Researcher: The target is a putative bacterial protease: MDKQTEGTVVSVKKQWWLKVNTKMLRMGPLDGTTFPHIAKVKYSVDGTEYSKLVWINAGHPVPKVGDTVHVRYRSDKPKKAKVL

The starting antibody Fv, numbered sequentially along each chain, is: VH: QVQLVQSGAEVKKPGASVKVSCKAFGYTDSIYVIHWVRQAPGQGLEWVGWIFMQVPMIRYAQKFQGRVTMTRDTSISTAYMELSRLRSDDTAVYYCARRDLFELDVISSWGQGTMVTVSS VL: DIQMTQSPSSVSASVGDRVTIACQASQYIDDLVNWYQQRPGKAPQLLIYKASTLYSGVPSRFSGSGSGTDFTLTINSLQPEDFATYYCQQDYGADPTFGGGTKLEIK

Folding the sequences together gives this model.
């Protein structure tokens, strides 16, 4: 069954090579241009440390290093996790 | 550390299709893109497209649009490239190459290549 | 498409020589150029990324430089194992493109 714990964002990496324009019509030079990100989250289960990479689509909120997030994991396989 | 193993060489007639596989070994928790790059005998490297393994995102080079289909099976960490309506100038070695999007963020791991020969 | 023009197409040199290979982009690409070595019958291998950063395990005789549109790969004190073809690759957009290659022959 799934359990929850708190995880910490330990790094965030912007995906510079994947420039995504979220609008099809021109509204200005910088309008609609965003980048996806990958965040690394660390969490502990029963004294063992685990990590999970999270893809963040362009235009979605980007967490900061040090942020607390919620992690749902399988009690029998803590590596099987989802960052909420 | 990371190995990409491709399917074996193929000999095809013009008008046929070929499907090349690329299986990744040694990955556990990673986010990466598989590029396909071909090289005709004695020629340079030509990018065909890429497929994102963890997100449904694909991009084809314009030259191959309409003839190439890239798919993936994430349960076995395998990417596929299918090229249809083959012609003699499709004869090439087809490489898969991995771009890890977190650690290094550059194409750094290459498969051994798959020779595809198109002849009448 | 961003075109990468590589020169020369081939060069012959002796062991110990200094060899410089040029790559020019058709538009500004910042420092987003990678260099690959391809030995005969083998897949390409990464040498340098972001114009000047050596990939792990690459000998220090390899160096890269440039920014904007003009980039170079330099091999200082050429060794017999450096016989190969070298490719630049732009990493600026989602659609990578490669230079035409430079075949290095060692006399």
């Amino acid at each position: 069954m799934d359990k929850q714990t708190e995880g910490t964002v330990v790094s965030v990496k912007k995906q510079w090579w994947l420039k995504v324009n979220t609008k099809m019509l021109r509204m200005g030079p910088l309008d609609g241009t965003t980048f996806p990100h990958i965040a690394k989250v660390k969490y502990s289960v029963d004294g063992t440390e685990y990590s999970k990479l999270v893809w963040i689509n362009a235009g979605h909120p980007v967490p900061k290093v040090g942020d607390t997030v919620h992690v749902r994991y399988r009690s029998d396989k803590p590596k099987k996790a989802k960052v909420l | 550390q990371v190995q990409l193993v491709q399917s074996g060489a193929e000999v095809k007639k013009p008008g046929a299709s070929v499907k090349v596989s690329c299986k990744a070994f040694g990955y556990t928790d990673s986010i990466y893109v598989i590029h396909w790059v071909r090289q005709a005998p004695g020629q340079g490297l030509e990018w065909v497209g890429w497929i994102f393994m963890q997100v449904p995102m694909i991009r084809y080079a314009q030259k191959f649009q309409g003839r190439v289909t890239m798919t993936r099976d994430t349960s076995i960490s395998t990417a596929y490239m299918e090229l249809s309506r083959l012609r003699s100038d499709d004869t090439a070695v087809y490489y898969c190459a991995r771009r890890d999007l977190f650690e290094l963020d550059v194409i750094s791991s290459w498969g051994q290549g798959t020779m595809v020969t198109v002849s009448s | 498409d961003i075109q990468m023009t590589q020169s020369p197409s081939s060069v012959s040199a002796s062991v110990g020589d200094r060899v410089t290979i040029a790559c020019q982009a058709s538009q500004y690409i910042d420092d987003l150029v990678n260099w690959y070595q391809q030995r005969p019958g083998k897949a390409p291998q990464l040498l340098i990324y972001k114009a000047s950063t050596l990939y792990s395990g690459v000998p220090s005789r390899f160096s890269g430089s440039g920014s904007g549109t003009d980039f170079t790969l330099t091999i200082n004190s050429l060794q017999p194992e450096d016989f190969a073809t070298y490719y630049c690759q732009q990493d600026y957009g989602a659609d990578p493109t490669f230079g035409g290659g430079t075949k290095l022959e060692i006399k």

Modeller: All structures and binding effects here are model predictions, and experiments might show something different.

Researcher: True or false: heavy D105N with light L32Y weakens binding.

Modeller: False, predicted binding strengthens, and this becomes the parent. Heavy Asp105 rests against target Lys13, whereas Asn hydrogen-bonds to target Gln15 and Trp17, plausibly helped by its amide donor. Light Tyr32 reaches target Trp16, where Leu has no lasting contact. Either mutation could be responsible.

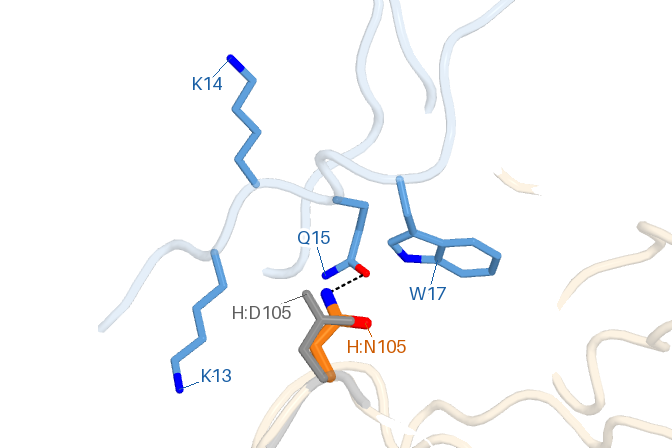
Heavy D105N, old side chain gray and new orange, with target Lys13, Gln15 and Trp17 in blue. Here and below, any dashes link polar atoms that lie close in one sampled model; the text counts only contacts that most of the models share.

Researcher: Does heavy R99I/L101F outperform the parent?

Modeller: No, it is predicted to underperform badly. In the parent, both residues lie against target Trp17, and heavy Leu101 also meets target Gln15 and Trp55. The mutant cannot be placed reliably, so its contacts are unknown.

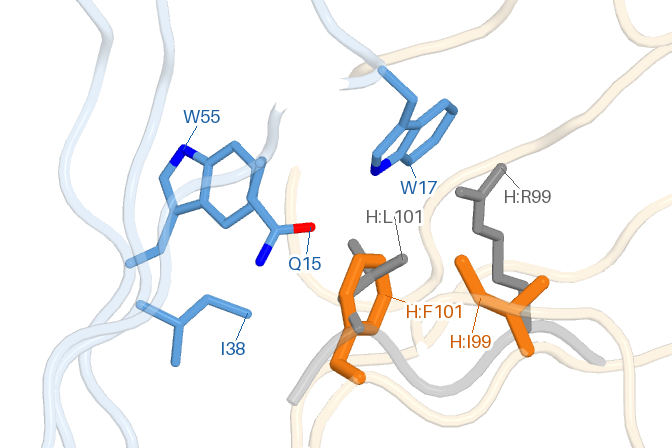
Heavy R99I/L101F laid onto the parent's pose, with target Gln15, Trp17 and Trp55.

Researcher: Say whether heavy S30L/L101W/F102L with light D91M raises binding.

Modeller: It doesn't; predicted binding falls sharply, again without a dependable pose. The parent's heavy Phe102 spans target Ser11, Lys13, Ile38, Lys40 and Leu53. Shrinking it while enlarging its neighbour may spoil the fit of CDR-H3, but four mutations obscure the cause.

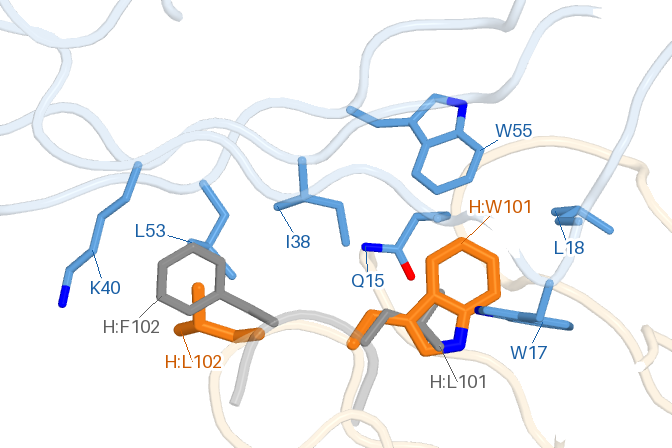
Heavy L101W/F102L with target Trp17, Ile38, Leu53 and Trp55.

Researcher: Is binding worse or better with heavy V55Q and light Y32M?

Modeller: Neither; the prediction is about unchanged. Heavy position 55 trades packing against target Trp55 for a hydrogen bond to target Asn57. Light Met32 lets go of target Trp16, while heavy Met57 gains target Leu18. These may cancel out, and the parent stays.

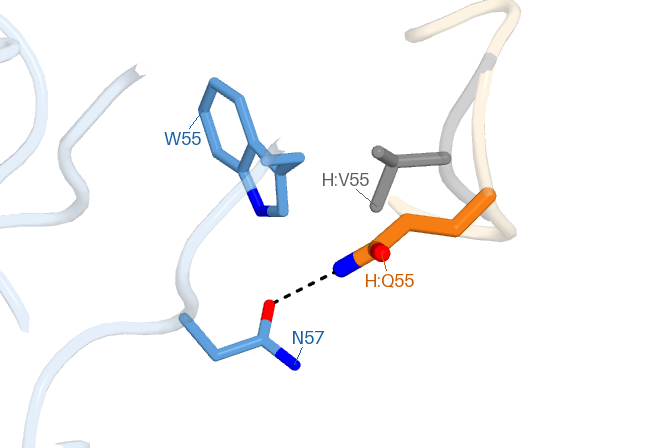
Heavy V55Q with target Trp55 and Asn57.

Researcher: True or false: heavy R99W with light A94Y makes a weaker binder.

Modeller: True, it is predicted to be far weaker. Heavy Trp99 still meets target Trp17, but light Tyr94 shifts to target Leu18 and Lys19, giving up alanine's backbone-to-backbone hydrogen bond with target Trp17. Other contacts with target Gln15, Trp16 and Leu18 disappear, suggesting that the added bulk disturbs this loop's fit.

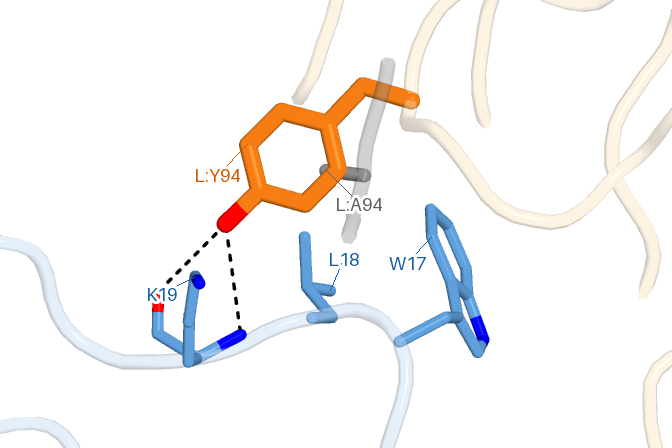
Light A94Y with target Trp17, Leu18 and Lys19.

Researcher: Does heavy D29W/N105K outperform the parent?

Modeller: No, its modelled binding is much poorer. Heavy position 29 swaps a salt bridge with target Lys79 for packing against target Leu53. Heavy Lys105 loses asparagine's hydrogen bonds and only grazes target Lys14, where like charges may repel. Light Ala94 also loses its backbone bond.

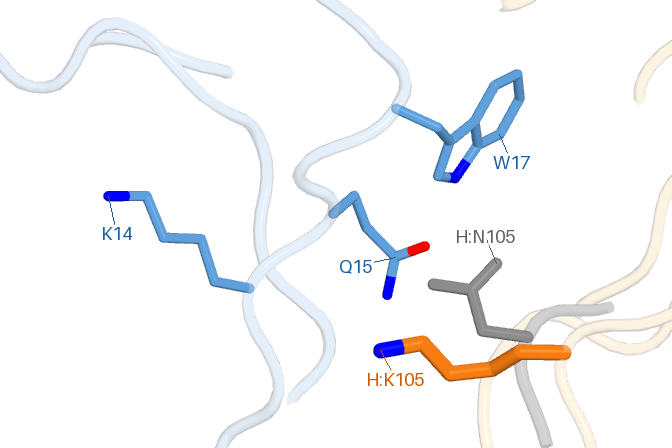
Heavy N105K with target Lys14, Gln15 and Trp17.

Researcher: Say whether heavy V55I/F102E with light Y32A/D91N raises binding.

Modeller: It doesn't; predicted binding is flat, so the parent stays. Heavy Glu102 keeps only target Leu53 of phenylalanine's partners. Heavy Ile55 and light Ala32 retain target Trp55 and Trp16 respectively, light Asn91 remains marginal, and heavy Leu101 gains target Ile38. The contacts don't explain why losing the ring is tolerated.

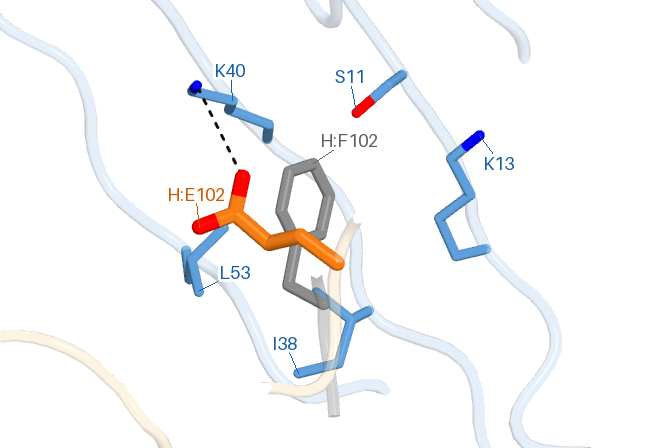
Heavy F102E with target Lys13, Ile38, Lys40 and Leu53.

Researcher: Is binding worse or better with heavy L101Q/N105Q?

Modeller: Worse, in the prediction. Heavy Gln101 keeps the backbone bond to target Gln15 and contact with target Trp17, but loses target Trp55. Heavy Gln105 loses asparagine's hydrogen bonds, perhaps because the longer side chain misplaces the amide.

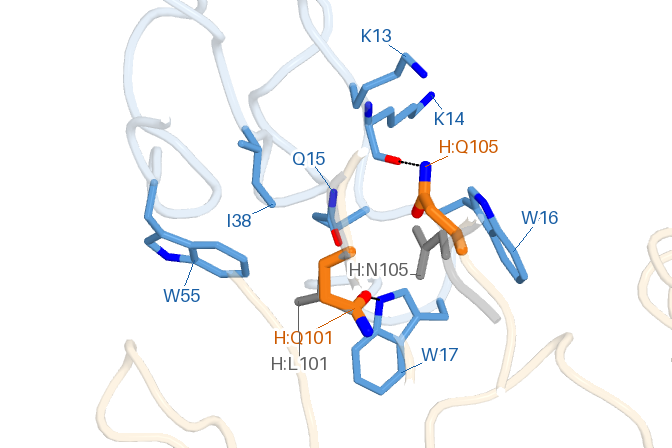
Heavy L101Q/N105Q with target Gln15, Trp17 and Trp55.

Researcher: True or false: heavy I31L/F102Y/E103D/N105V weakens binding.

Modeller: True, computed binding is much weaker. Heavy Val105 touches target Gln15 and Trp17, but its side chain cannot hydrogen-bond. Heavy Tyr102 bonds to target Ser11 while losing target Ile38 and the backbone bond to target Lys13. Heavy Leu31 loses target Trp55, and heavy Asp103 stays peripheral. No single cause is isolated.

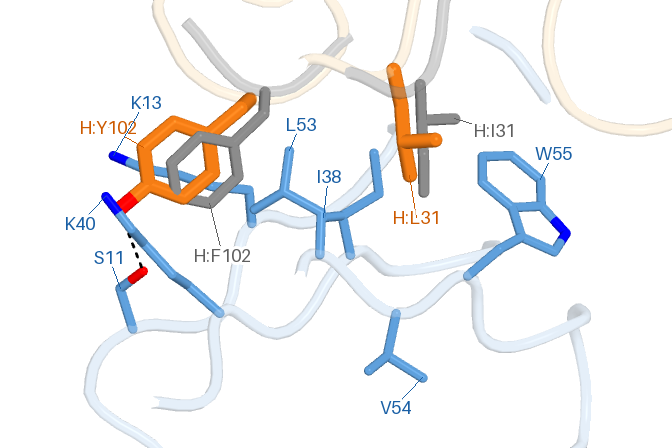
Heavy I31L/F102Y with target Ser11, Ile38, Leu53 and Trp55.

Researcher: Does heavy I31L with light D95S outperform the parent?

Modeller: Yes, it is predicted to bind better and becomes the parent. Heavy Leu31 covers the same hydrophobic strand residues as Ile: target Ile38, Leu53 and Trp55. Light position 95 has no stable contact either way. Heavy Met57 gains target Leu18, but that also happens in poorer mutants, so the contacts explain little.

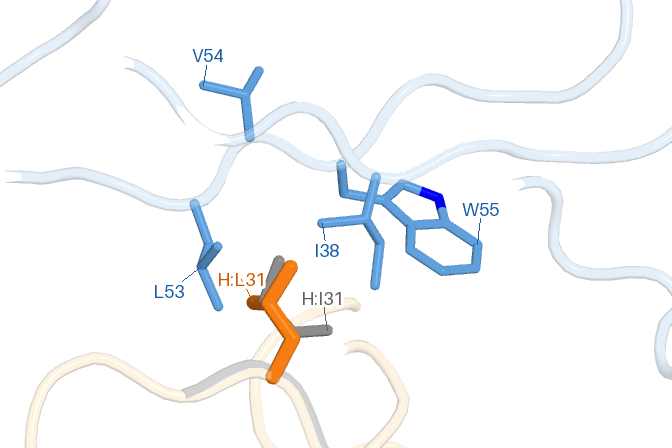
Heavy I31L with target Ile38, Leu53 and Trp55.

Researcher: Say whether heavy L31I with light G93S raises binding.

Modeller: It doesn't; expected binding is level, and the parent stays. Heavy Ile31 keeps the same patch and adds target Val54, while light Ser93, like Gly, only brushes target Trp17.

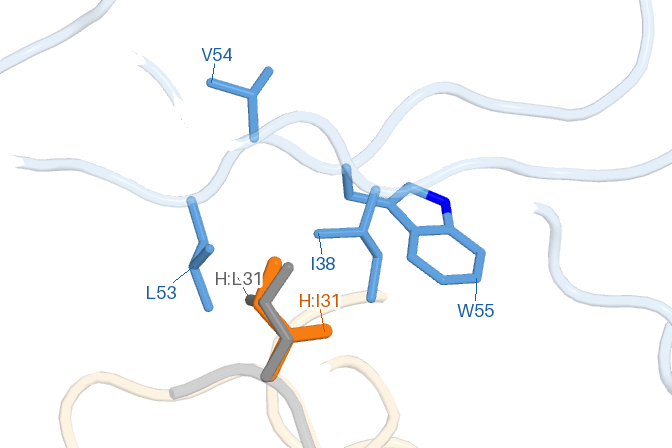
Heavy L31I with target Ile38, Leu53, Val54 and Trp55.

Researcher: Is binding worse or better with heavy L31I/F52I/S108D and light G93S?

Modeller: Better, as modelled, making this the parent. Since heavy L31I with light G93S is neutral, the gain probably involves heavy F52I, S108D or both. Heavy Ile52 sits against target Trp55 as Phe does, and heavy position 108 makes no lasting contact, so the mechanism is unclear.

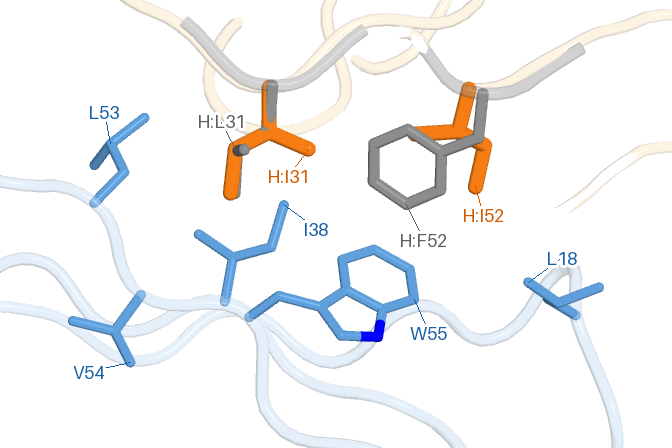
Heavy L31I/F52I with target Leu18, Ile38, Leu53 and Trp55.

Researcher: True or false: heavy I52F/F102E makes a weaker binder.

Modeller: True, far weaker by prediction. Heavy Phe52 adds target Leu18. Heavy Glu102 forms a salt bridge with target Lys40 but loses packing against target Ser11, Lys13 and Ile38. That glutamate is tolerated in an earlier mutant, so its surroundings or the reversal at heavy position 52 may matter.

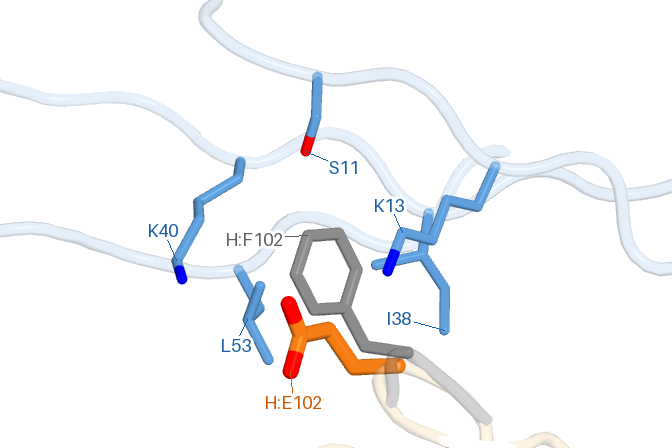
Heavy F102E with target Ser11, Lys13, Ile38 and Lys40.

Researcher: Does heavy S30W with light D91L outperform the parent?

Modeller: No, it is predicted to underperform. Heavy Trp30 leans on target Leu53, which Ser only skims, and light position 91 stays marginal. However, CDR-H3 loses hydrogen bonds to target Lys13 and Gln15 and packing against target Trp55, which may outweigh that gain.

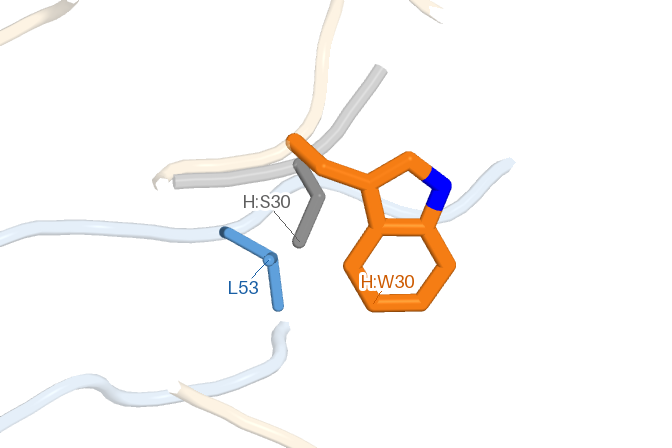
Heavy S30W with target Leu53.

Researcher: Say whether heavy L101Y/F102L with light Y32F/S93M raises binding.

Modeller: It doesn't; predicted binding drops steeply. Heavy Tyr101 loses target Trp17, heavy Leu102 keeps only target Leu53, and both lose their backbone hydrogen bonds. Heavy Asp29's salt bridge also goes. The light mutations preserve their contacts, which points tentatively to the heavy pair.

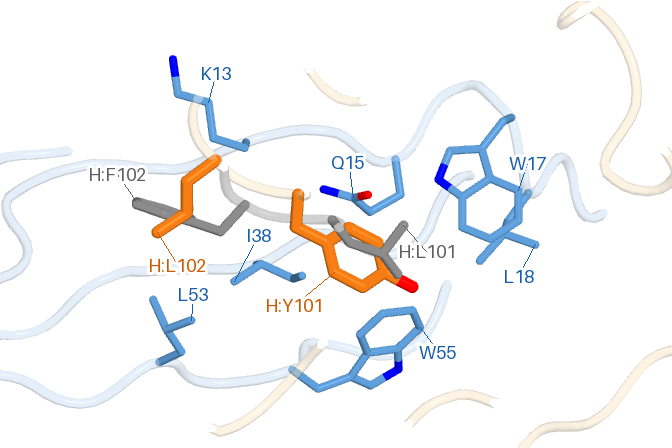
Heavy L101Y/F102L with target Lys13, Gln15, Trp17 and Leu53.

Researcher: Which design is best overall?

Modeller: The one carrying heavy F52I/D105N/S108D and light L32Y/G93S/D95S. It is predicted to bind far better than the start, with a confidently modelled interface: VH: QVQLVQSGAEVKKPGASVKVSCKAFGYTDSIYVIHWVRQAPGQGLEWVGWIIMQVPMIRYAQKFQGRVTMTRDTSISTAYMELSRLRSDDTAVYYCARRDLFELNVIDSWGQGTMVTVSS VL: DIQMTQSPSSVSASVGDRVTIACQASQYIDDYVNWYQQRPGKAPQLLIYKASTLYSGVPSRFSGSGSGTDFTLTINSLQPEDFATYYCQQDYSASPTFGGGTKLEIK

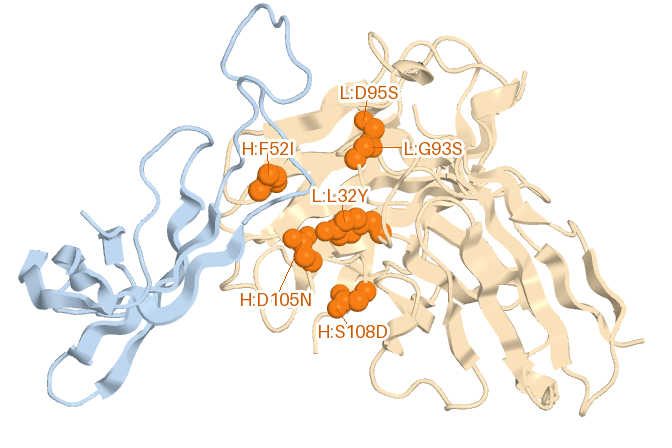
The final complex, target pale blue and binder pale orange, with side chains that differ from the start as orange spheres.

Researcher: What does this target want from a binder?

Modeller: The predictions favor a close fit around the target loop from Gln15 to Leu18. Hydrogen bonds come from a short amide at heavy Asn105 and backbone bonding at heavy Leu101 and the small light Ala94. Heavy Val33, Trp50, Met57 and Arg99 and light Tyr32 supply packing.

On the target strands bearing Ile38, Leu53 and Trp55, they favor aliphatic side chains at heavy positions 31, 52 and 101, and generally Phe at heavy 102. Acidic heavy Asp29 pairs with target Lys79.

They disfavor aromatics at heavy 101, replacing heavy Arg99 or Asn105, and bulky rings at heavy 29, heavy 30 or light 94, though each warning comes from combined mutations. New contacts seldom appear to repay the loss of existing hydrogen bonds.